The target is 60S ribosomal protein L38: MNIFYDKFNNLKPKQVQDIKNFLEITRRKDAKSACIKKNADHTKFKIRCSRYLYTLVVKDAKKATKLRESFPPALVVKEI

The starting binder is an antibody Fv, numbered sequentially along each of VH and VL: VH: QITLKESGPTLVKPTQTLTLTCTFSGFSDDDAVLKASWIRQPPGKALEWLASILPFDLKFYNPSLKSRLTVTKDTSKNQVVLTMTNMDPVDTATYYCARMQGGYFGYWGQGTLVTVSS VL: DIQMTQSPSSLSTSVGDRVTITCRASQDISTLLAWYQQKPGKAPKLLIYDGSKLQSGVASRFSGSGSGTDFTFTISSLQPEDVATYFCQQYYDIPPTFGQGTKLEIK

The two are predicted to dock like this:
């Protein structure tokens, strides 16, 4: 990985606690992309914006599915 | 089997507030499953989206009508309610509720014609 | 707001003919476009989403193509029951907006 790209892609993380607030962030004009990682006991969501990488951890698999389904259609989502 | 049904007045006088209810059937889930939208169609004209409610009580309104619209839901009754203030004859339309799939509408109610007239 | 313009406004053709309707967006909407059928006095019925994907239970004679700003809806062989108004809808940005419709009739 090019160090220059790493610096531009490594935004300052900002943890979000509220699912509704996180969903509102997905609809901001500066929301560039999202990344979703499913683990055994939780799902981790990340939203890349202009200044911050907003993060949310969802332990309830049903809520994680509903959150994913509620993302705006134009938002680029990568699932890992 | 998912079904949607609009209910409310069919005749409203100018300046009055319209309240429409959409009742969902065939759902077994709570608030997070209901993805309701209100869409209207004036006679012979294009459809116009009014408002949507998403899981986690996230709400969106058509910016041109936002000051006149309120959408709420009652998960215990499987109902979504649209309130539209200061009705005018130009608001005469068939009002539909629909279930949103991402950003398009896969399930629609039958619609209810609301006439705004003195 | 993203404006959706359909062509033609109306179309009269024969059973068995191929029907083509176009929809143009005022800006790039990727593939985030749906097509609906609406018969008089009825609610719209979803036919196509994501520009080209056929909704479950919809006849295979219906198809869609395009991306960006230009989209095409096709009925490969017109049937009597296809008499309706057809319209597109973008869902790239809020507010979602609809085309004015194309009224399809049989000669």
């Amino acid at each position: 990985m090019n160090i220059f790209y790493d610096k531009f892609n490594n935004l300052k993380p900002k943890q979000v606690q509220d699912i509704k607030n996180f969903l509102e962030i997905t609809r901001r004009k500066d929301a560039k992309s999202a990344c979703i990682k499913k683990n055994a006991d939780h799902t981790k969501f990340k939203i890349r914006c202009s200044r911050y990488l907003y993060t949310l951890v969802v332990k309830d698999a049903k809520k994680a599915t509903k959150l994913r389904e509620s993302f705006p259609p134009a938002l680029v989502v990568k699932e890992i | 089997q998912i079904t949607l049904k609009e209910s409310g007045p069919t005749l409203v006088k100018p300046t009055q507030t319209l309240t429409l209810t959409c009742t969902f059937s065939g759902f077994s889930d709570d608030d997070a499953v209901l993805k309701a939208s209100w869409i209207r169609q004036p006679p012979g004209k294009a459809l116009e989206w009014l408002a949507s409610i998403l899981p986690f009580d996230l709400k969106f309104y058509n910016p041109s009508l936002k000051s006149r619209l309120t959408v709420t839901k009652d998960t215990s009754k499987n109902q979504v309610v649209l309130t539209m203030t200061n009705m005018d004859p130009v608001d005469t339309a068939t009002y539909y509720c629909a279930r949103m799939q991402g950003g398009y509408f896969g399930y629609w109610g039958q619609g209810t014609l609301v006439t705004v007239s003195s | 707001d993203i404006q959706m313009t359909q062509s033609p406004s109306s179309l009269s053709t024969s059973v068995g003919d191929r029907v083509t309707i176009t929809c143009r967006a005022s800006q790039d909407i990727s593939t985030l476009l749906a097509w609906y059928q609406q018969k008089p006095g009825k609610a719209p019925k979803l036919l196509i989403y994501d520009g080209s994907k056929l909704q479950s239970g919809v006849a295979s004679r219906f198809s869609g193509s395009g991306s960006g700003t230009d989209f095409t809806f096709t009925i490969s062989s017109l049937q009597p029951e296809d008499v309706a108004t057809y319209f597109c809808q973008q869902y790239y940005d809020i507010p979602p907006t609809f085309g004015q419709g194309t009224k399809l009739e049989i000669k």

Every structure and binding verdict here comes from computation rather than from an experiment.

## Variant 1: VL Y91L

Q: In the starting design, our first reference, VL Y91 rests against target P73. What is the verdict on Y91L: tighter, looser or the same?

A: Far looser, by prediction. The model finds no convincing way to seat the binder. Aromatic rings often stack well on proline, and leucine may be a poor substitute for that flat face.

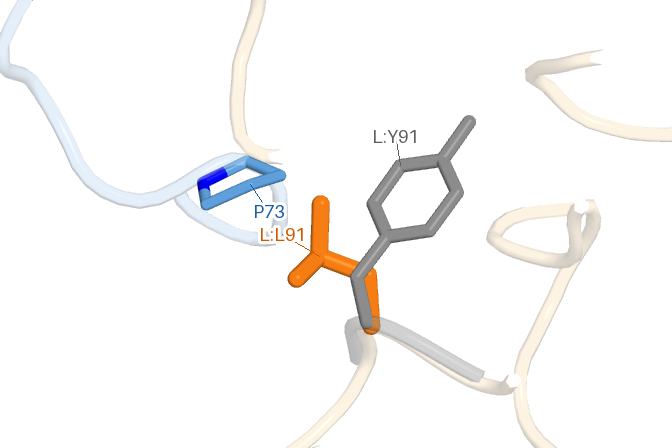
VL Y91L is overlaid on the reference pose near target P73, with the old side chain gray, the new one orange and the target blue. These views use one predicted model apiece and draw its polar contacts as dashes; the discussion ignores those that don't recur across predictions.

## Variant 2: VH L58Y

Q: VH L58 lies against L23 and E24 on a target helix. Plainly put, does L58Y help or harm binding?

A: It harms predicted binding badly, and no reliable complex emerges. A larger side chain with a polar tip may be hard to fit in these particular surroundings, but there are no contacts to confirm that.

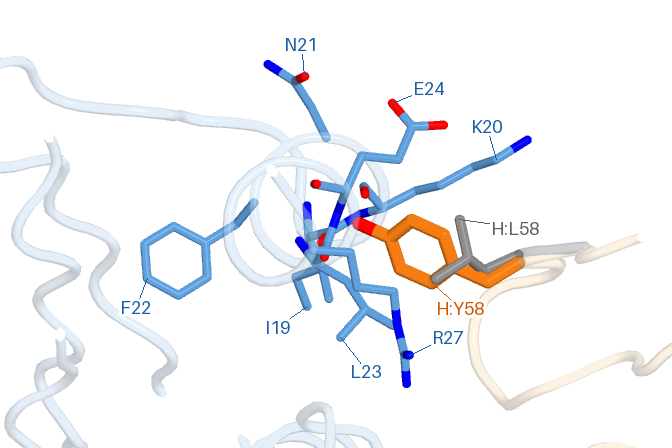
VH L58Y is overlaid on the reference pose near target L23, E24 and R27.

## Variant 3: VL Y91I and Y92M

Q: VL Y91 contacts target P73, and VL Y92 contacts target A74. Does combining Y91I and Y92M hurt or help?

A: It hurts, according to the model. Both replacements keep their partners, so a lost contact is not the explanation. The tyrosine rings may cover this target loop better, though we cannot separate the two mutations.

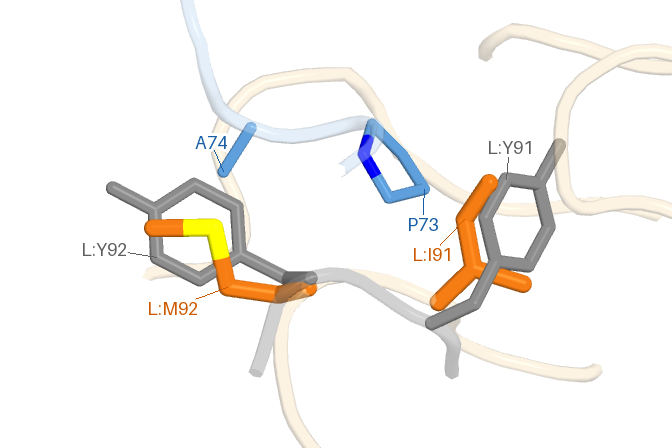
VL Y91I and Y92M appear beside target P73 and A74.

## Variant 4: VH G102D and VL Y92D

Q: VH G102 grazes target P73, while VL Y92 sits against target A74. With G102D and Y92D, does the variant bind more tightly than the reference?

A: No, predicted binding is much weaker, with no dependable placement on the target. A likely reason is that proline and alanine side chains offer nothing to compensate for burying a negative charge.

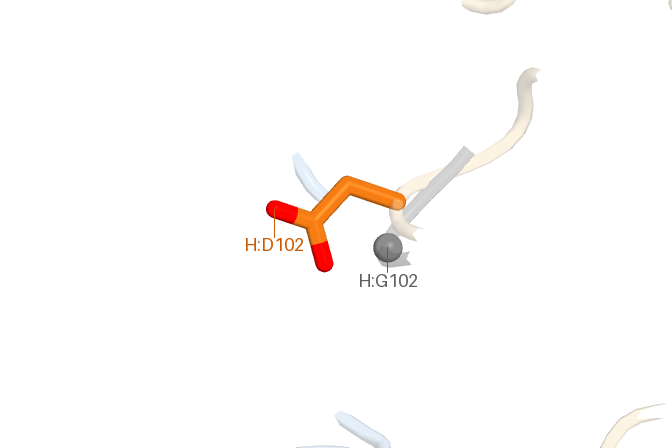
VH G102D is shown with no target residue close enough to draw.

## Variant 5: VH D57N

Q: VH D57 makes a backbone hydrogen bond with target K20. Does binding get worse or better with D57N?

A: Most likely neither, the model says. VH N57 only brushes target K20, suggesting that the hydrogen bond and the negative charge add little here. The starting design remains the reference.

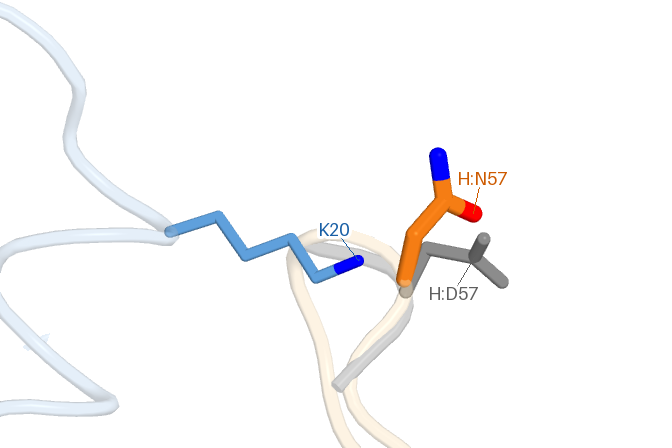
VH D57N appears beside target K20.

## Variant 6: VH L58F

Q: VH L58 touches target L23 and E24. Is binding tighter, looser or the same with L58F?

A: Tighter in the prediction, and this becomes the reference. VH F58 keeps both partners and also reaches target R27, while elsewhere VH D31 gains a salt bridge to target K66. The ring probably covers more of the helix, where even charged side chains offer nonpolar stems to lean on.

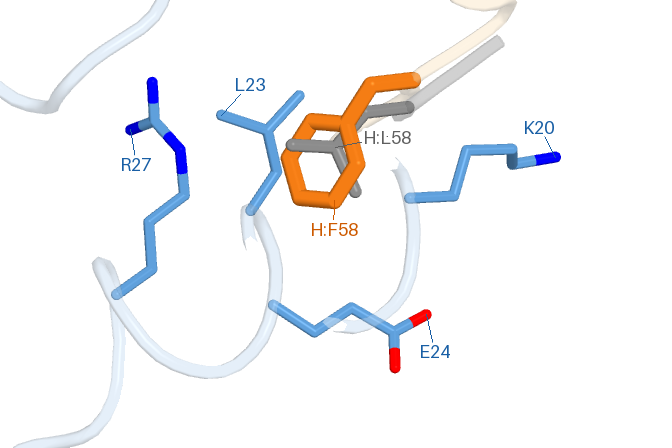
VH L58F is shown with target K20, L23, E24 and R27.

## Variant 7: VH L54V and F56H

Q: VH L54 lightly touches target R27 and S70, and VH F56 nestles among target I19, K63, K66 and L67. Do L54V and F56H together help or harm?

A: They harm modelled binding severely, leaving no credible bound arrangement. Histidine is smaller and more polar than phenylalanine, so it may suit the greasy patch around target I19 and L67 poorly. The shorter valine could also contribute.

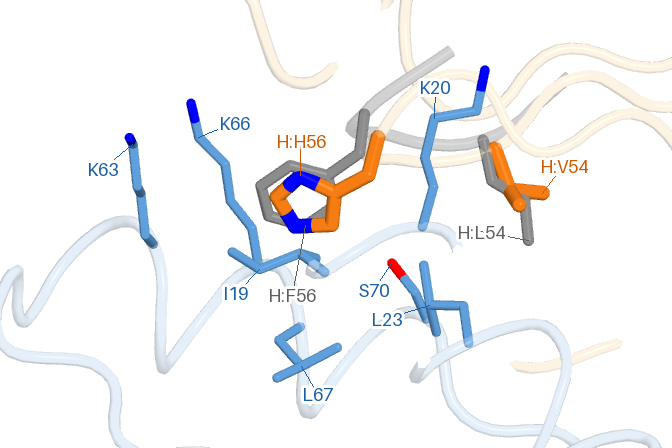
VH F56H and L54V are overlaid on the reference pose near target I19, K63, K66, L67 and S70.

## Variant 8: VH D31E and VL Y91T

Q: VH D31 lies against target K66 and forms a salt bridge with it, while VL Y91 meets target P73. Do D31E and Y91T hurt or help?

A: They hurt predicted binding. VH E31 holds no lasting contact despite keeping the charge, and VL T91 still touches target P73. The cost could come from the lost bridge, the smaller surface against the proline, or both.

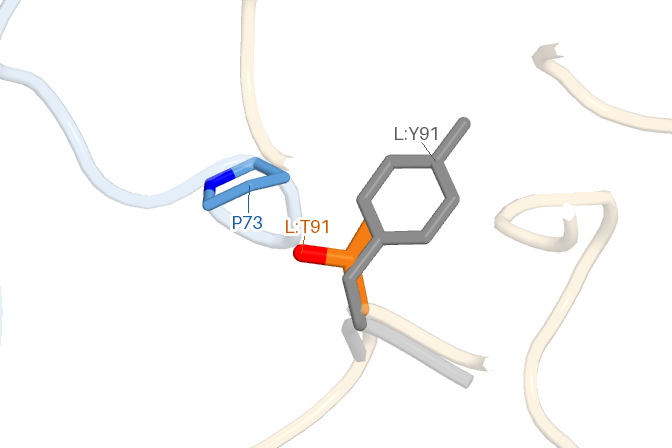
VL Y91T appears beside target P73.

## Variant 9: VH F58L and Y104E

Q: VH F58 spans target L23, E24 and R27, whereas VH Y104 has no consistent target partner. Do F58L and Y104E give tighter binding than the reference?

A: No, computed binding is weaker. VH L58 retains only target L23, and VH E104 finds no partner. The salt bridges from VH D31 to target K66 and from VH K35 to target E69 disappear. VH V33 now meets target E69 and VH D57 regains its backbone hydrogen bond with target K20, but these gains apparently fall short.

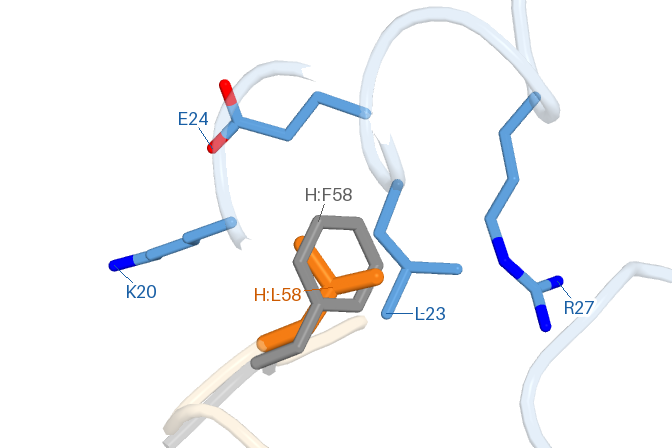
VH F58L is shown with target K20, L23, E24 and R27.

## Variant 10: VH K35S and G102E

Q: VH K35 forms a salt bridge with target E69, and VH G102 skims target P73. Is binding worse or better with K35S and G102E?

A: Most likely far worse, as the model cannot settle on a complex. Serine cannot replace the charge pair, and glutamate brings bulk and charge close to the proline. Either could be responsible.

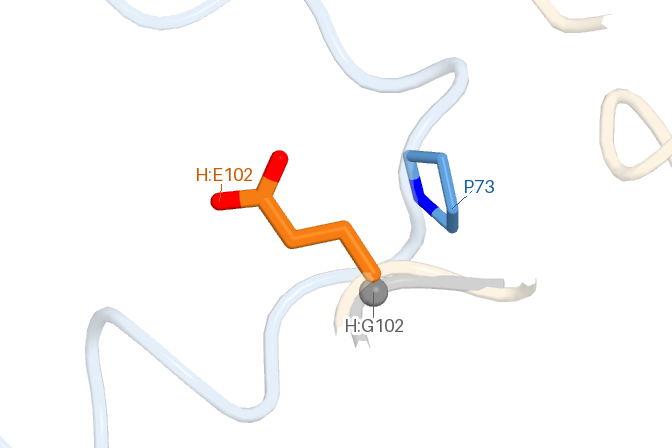
VH G102E is overlaid on the reference pose near target P73.

## Variant 11: VH F56Y, VH G102S and VL Y91R

Q: VH F56 contacts target I19, K63, K66 and L67. Target P73 sits against VL Y91 and just within reach of VH G102. What is the verdict on F56Y, G102S and Y91R: tighter, looser or the same?

A: Much looser, by prediction, with no trustworthy binding geometry. A hydroxyl in the nonpolar patch and an arginine against the proline are both plausible causes, but this variant isolates none of its mutations.

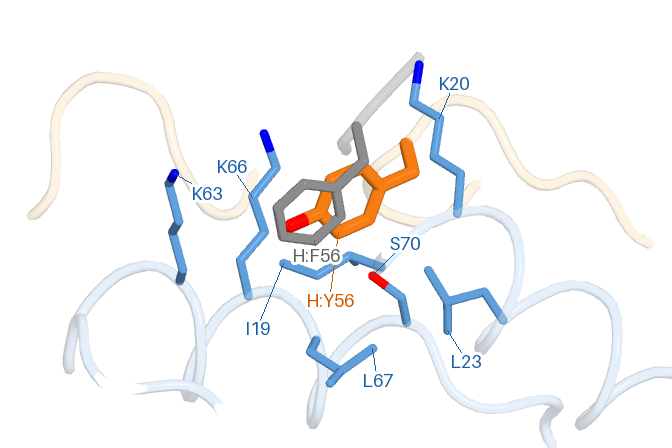
VH F56Y appears among target I19, K63, K66 and L67.

## Variant 12: VH K35R and F58L

Q: VH K35 pairs with the charge of target E69, and VH F58 covers target L23, E24 and R27. Do K35R and F58L hurt or help?

A: They hurt in the model. VH R35 keeps the salt bridge, lies against target E69 and hydrogen-bonds to its backbone, and VH D57 recovers its backbone bond with target K20. However, VH L58 does not reach target R27. Losing the ring seems to outweigh the added polar contacts.

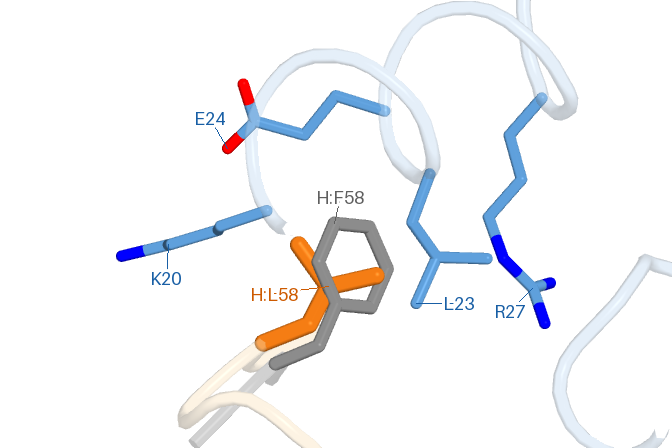
VH F58L is drawn beside target K20, L23, E24 and R27.

## Variant 13: VH L34S, P55H and G102S

Q: VH L34 has no stable target contact, VH P55 rests on target K66, and VH G102 grazes target P73. Do L34S, P55H and G102S hurt or help?

A: They help predicted binding, and all three join VH F58 in the new reference. VH H55 stays against target K66 and adds a hydrogen bond to target E69, while VH D30 gains a salt bridge to target K66. Neither serine adds a contact. Histidine is the most visible candidate, though the serines could matter by reshaping their loops.

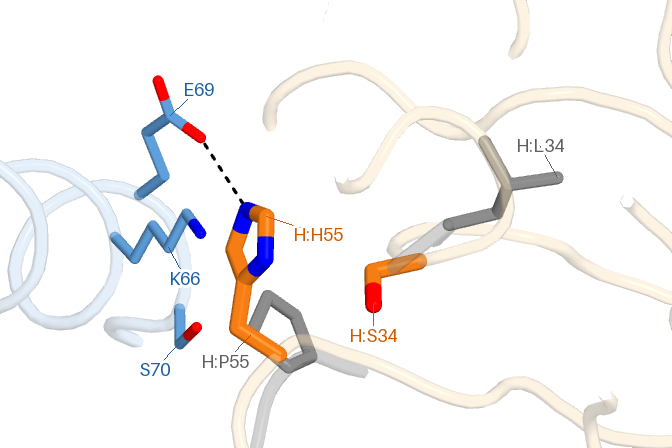
VH P55H and L34S are shown with target K66, E69 and S70.

## Variant 14: VH K35R, VH F58Y and VL P96W

Q: VH K35 now only brushes target E69, VH F58 covers target L23, E24 and R27, and VL P96 has no regular partner. Do K35R, F58Y and P96W give tighter binding than the reference?

A: No, predicted binding is essentially unchanged, so the reference stays. VH R35 meets target E69 with a salt bridge, VH Y58 adds a hydrogen bond to target E24, and VL W96 reaches target P73. These gains may be offset by the cost of shedding water or fitting larger groups. The contacts do not explain why tyrosine is tolerated here but not in variant 2.

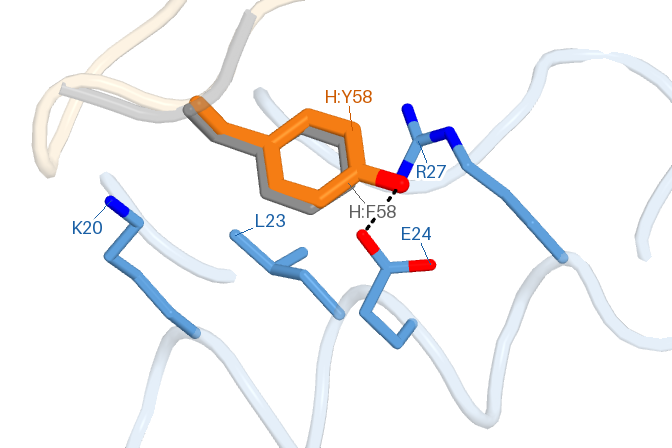
VH F58Y appears with target K20, L23, E24 and R27.

## Variant 15: VH K35R, L54G and H55Q

Q: VH K35 skims target E69, VH L54 rests on target S70, and VH H55 touches target K66 while hydrogen-bonding to target E69. Is binding worse or better with K35R, L54G and H55Q?

A: Much worse, most likely, since the prediction yields no well-defined complex. Glycine removes a side chain and may loosen CDR-H2, and glutamine may not reproduce the histidine's geometry. The individual effects are unresolved.

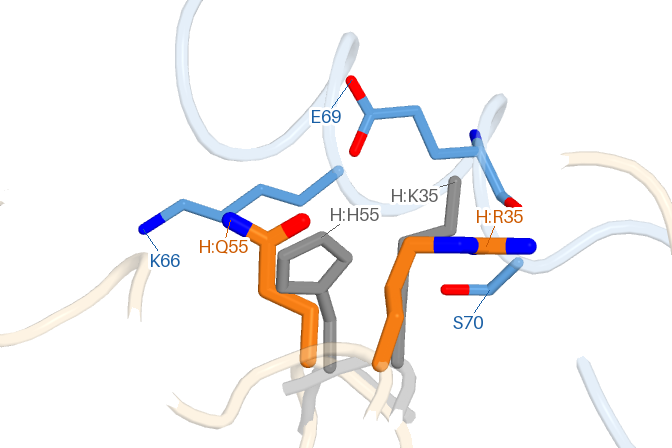
VH H55Q and K35R are overlaid on the reference pose near target K66, E69 and S70.

## Variant 16: VL I94S

Q: VL I94 makes glancing contact with target R27. Is binding tighter, looser or the same with I94S?

A: About the same in the model, and the mutation is not kept. VL S94 has no persistent contact, which suggests the isoleucine contributes little at this edge of the interface.

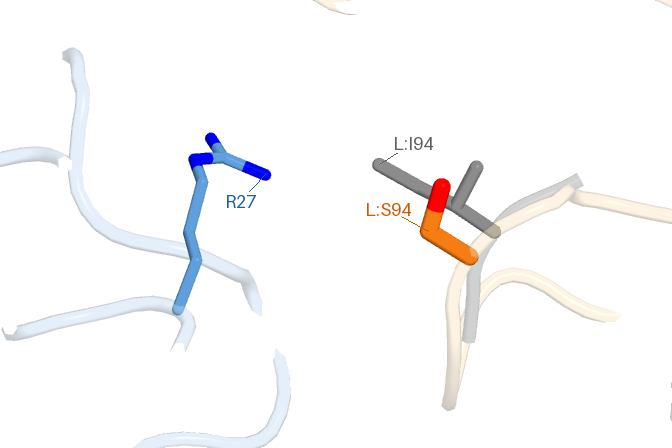
VL I94S appears near target R27.

## Variant 17: VH D57W and F60E

Q: VH D57 lightly touches target K20, as VH F60 does target R27. Do D57W and F60E help or harm?

A: They greatly harm predicted binding, and the binder's placement becomes uncertain. Glutamate near arginine sounds attractive, but VH 60 may need a nonpolar side chain. Alternatively, tryptophan may be too bulky for VH 57.

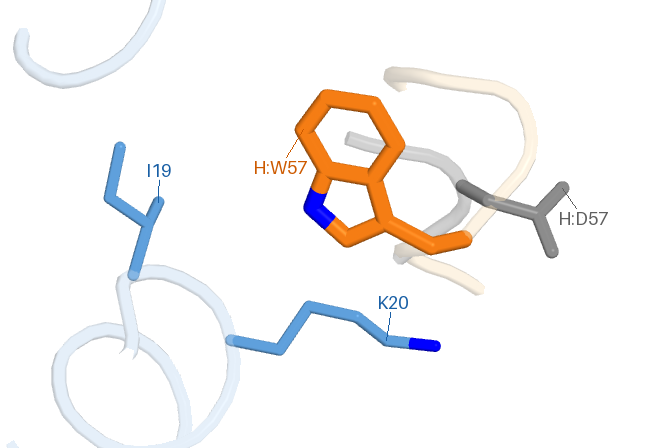
VH D57W is overlaid on the reference pose near target I19 and K20.

## Variant 18: VH F60L and VL S30R

Q: VH F60 only grazes target R27, and VL S30 has no sustained target contact. Do F60L and S30R hurt or help?

A: They help, by prediction, and both enter the reference. VH L60 settles against target R27, while VL R30 lies against target A74 and hydrogen-bonds to its backbone. Leucine may fit better than the rigid ring, and arginine has reach that serine lacks. Either or both could supply the gain.

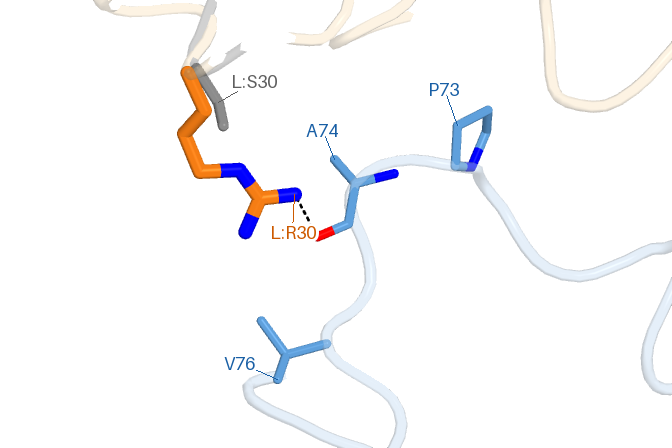
VL S30R is shown with target P73, A74 and V76.

## The resulting design

Variant 18 is the best overall, with far better predicted binding than the start and a confidently modelled interface. It carries VH L34S, P55H, L58F, F60L and G102S, plus VL S30R.

Its sequence is: VH: QITLKESGPTLVKPTQTLTLTCTFSGFSDDDAVSKASWIRQPPGKALEWLASILHFDFKLYNPSLKSRLTVTKDTSKNQVVLTMTNMDPVDTATYYCARMQSGYFGYWGQGTLVTVSS VL: DIQMTQSPSSLSTSVGDRVTITCRASQDIRTLLAWYQQKPGKAPKLLIYDGSKLQSGVASRFSGSGSGTDFTFTISSLQPEDVATYFCQQYYDIPPTFGQGTKLEIK

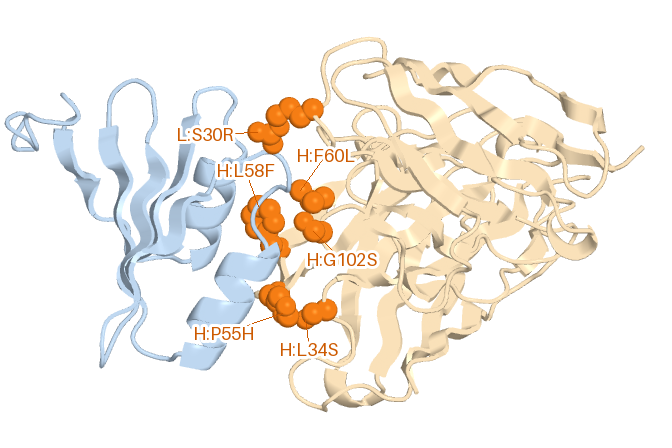
The whole final complex shows the target in pale blue and the binder in pale orange, with side chains that differ from the start as orange spheres.

## What this target wants

The predictions favor a largely nonpolar CDR-H2 against the target's helices. VH F56 sits among target I19, K63, K66 and L67, and VH F58 spans target L23, E24 and R27. Phenylalanine over leucine at VH 58 is the only improvement traced to a single mutation. Leucines at VH 54 and 60 extend this surface to target S70 and R27, respectively.

Alongside that patch, the predictions favor well-placed polar partners for target K66 and E69. VH D30 supplies an acid for the lysine, VH H55 hydrogen-bonds to the glutamate, and VH K35 bonds to that glutamate's backbone. At the target's P73 and A74 loop, the favored arrangement has tyrosines at VL 91 and 92, leucine at VL 32, and a long hydrogen-bond donor, arginine, at VL 30.

The models argue against losing the ring at VL 91 or VH 58, and tyrosine at VH 58 is a gamble that depends on context. With less certainty, because these mutations come in combinations, they also discourage more polar rings at VH 56, smaller residues at VH 54, and acids at VH 60, VH 102 or VL 92. Extra hydrogen bonds and salt bridges do not reliably improve predicted binding, so it seems best to add them while keeping the nonpolar contacts intact.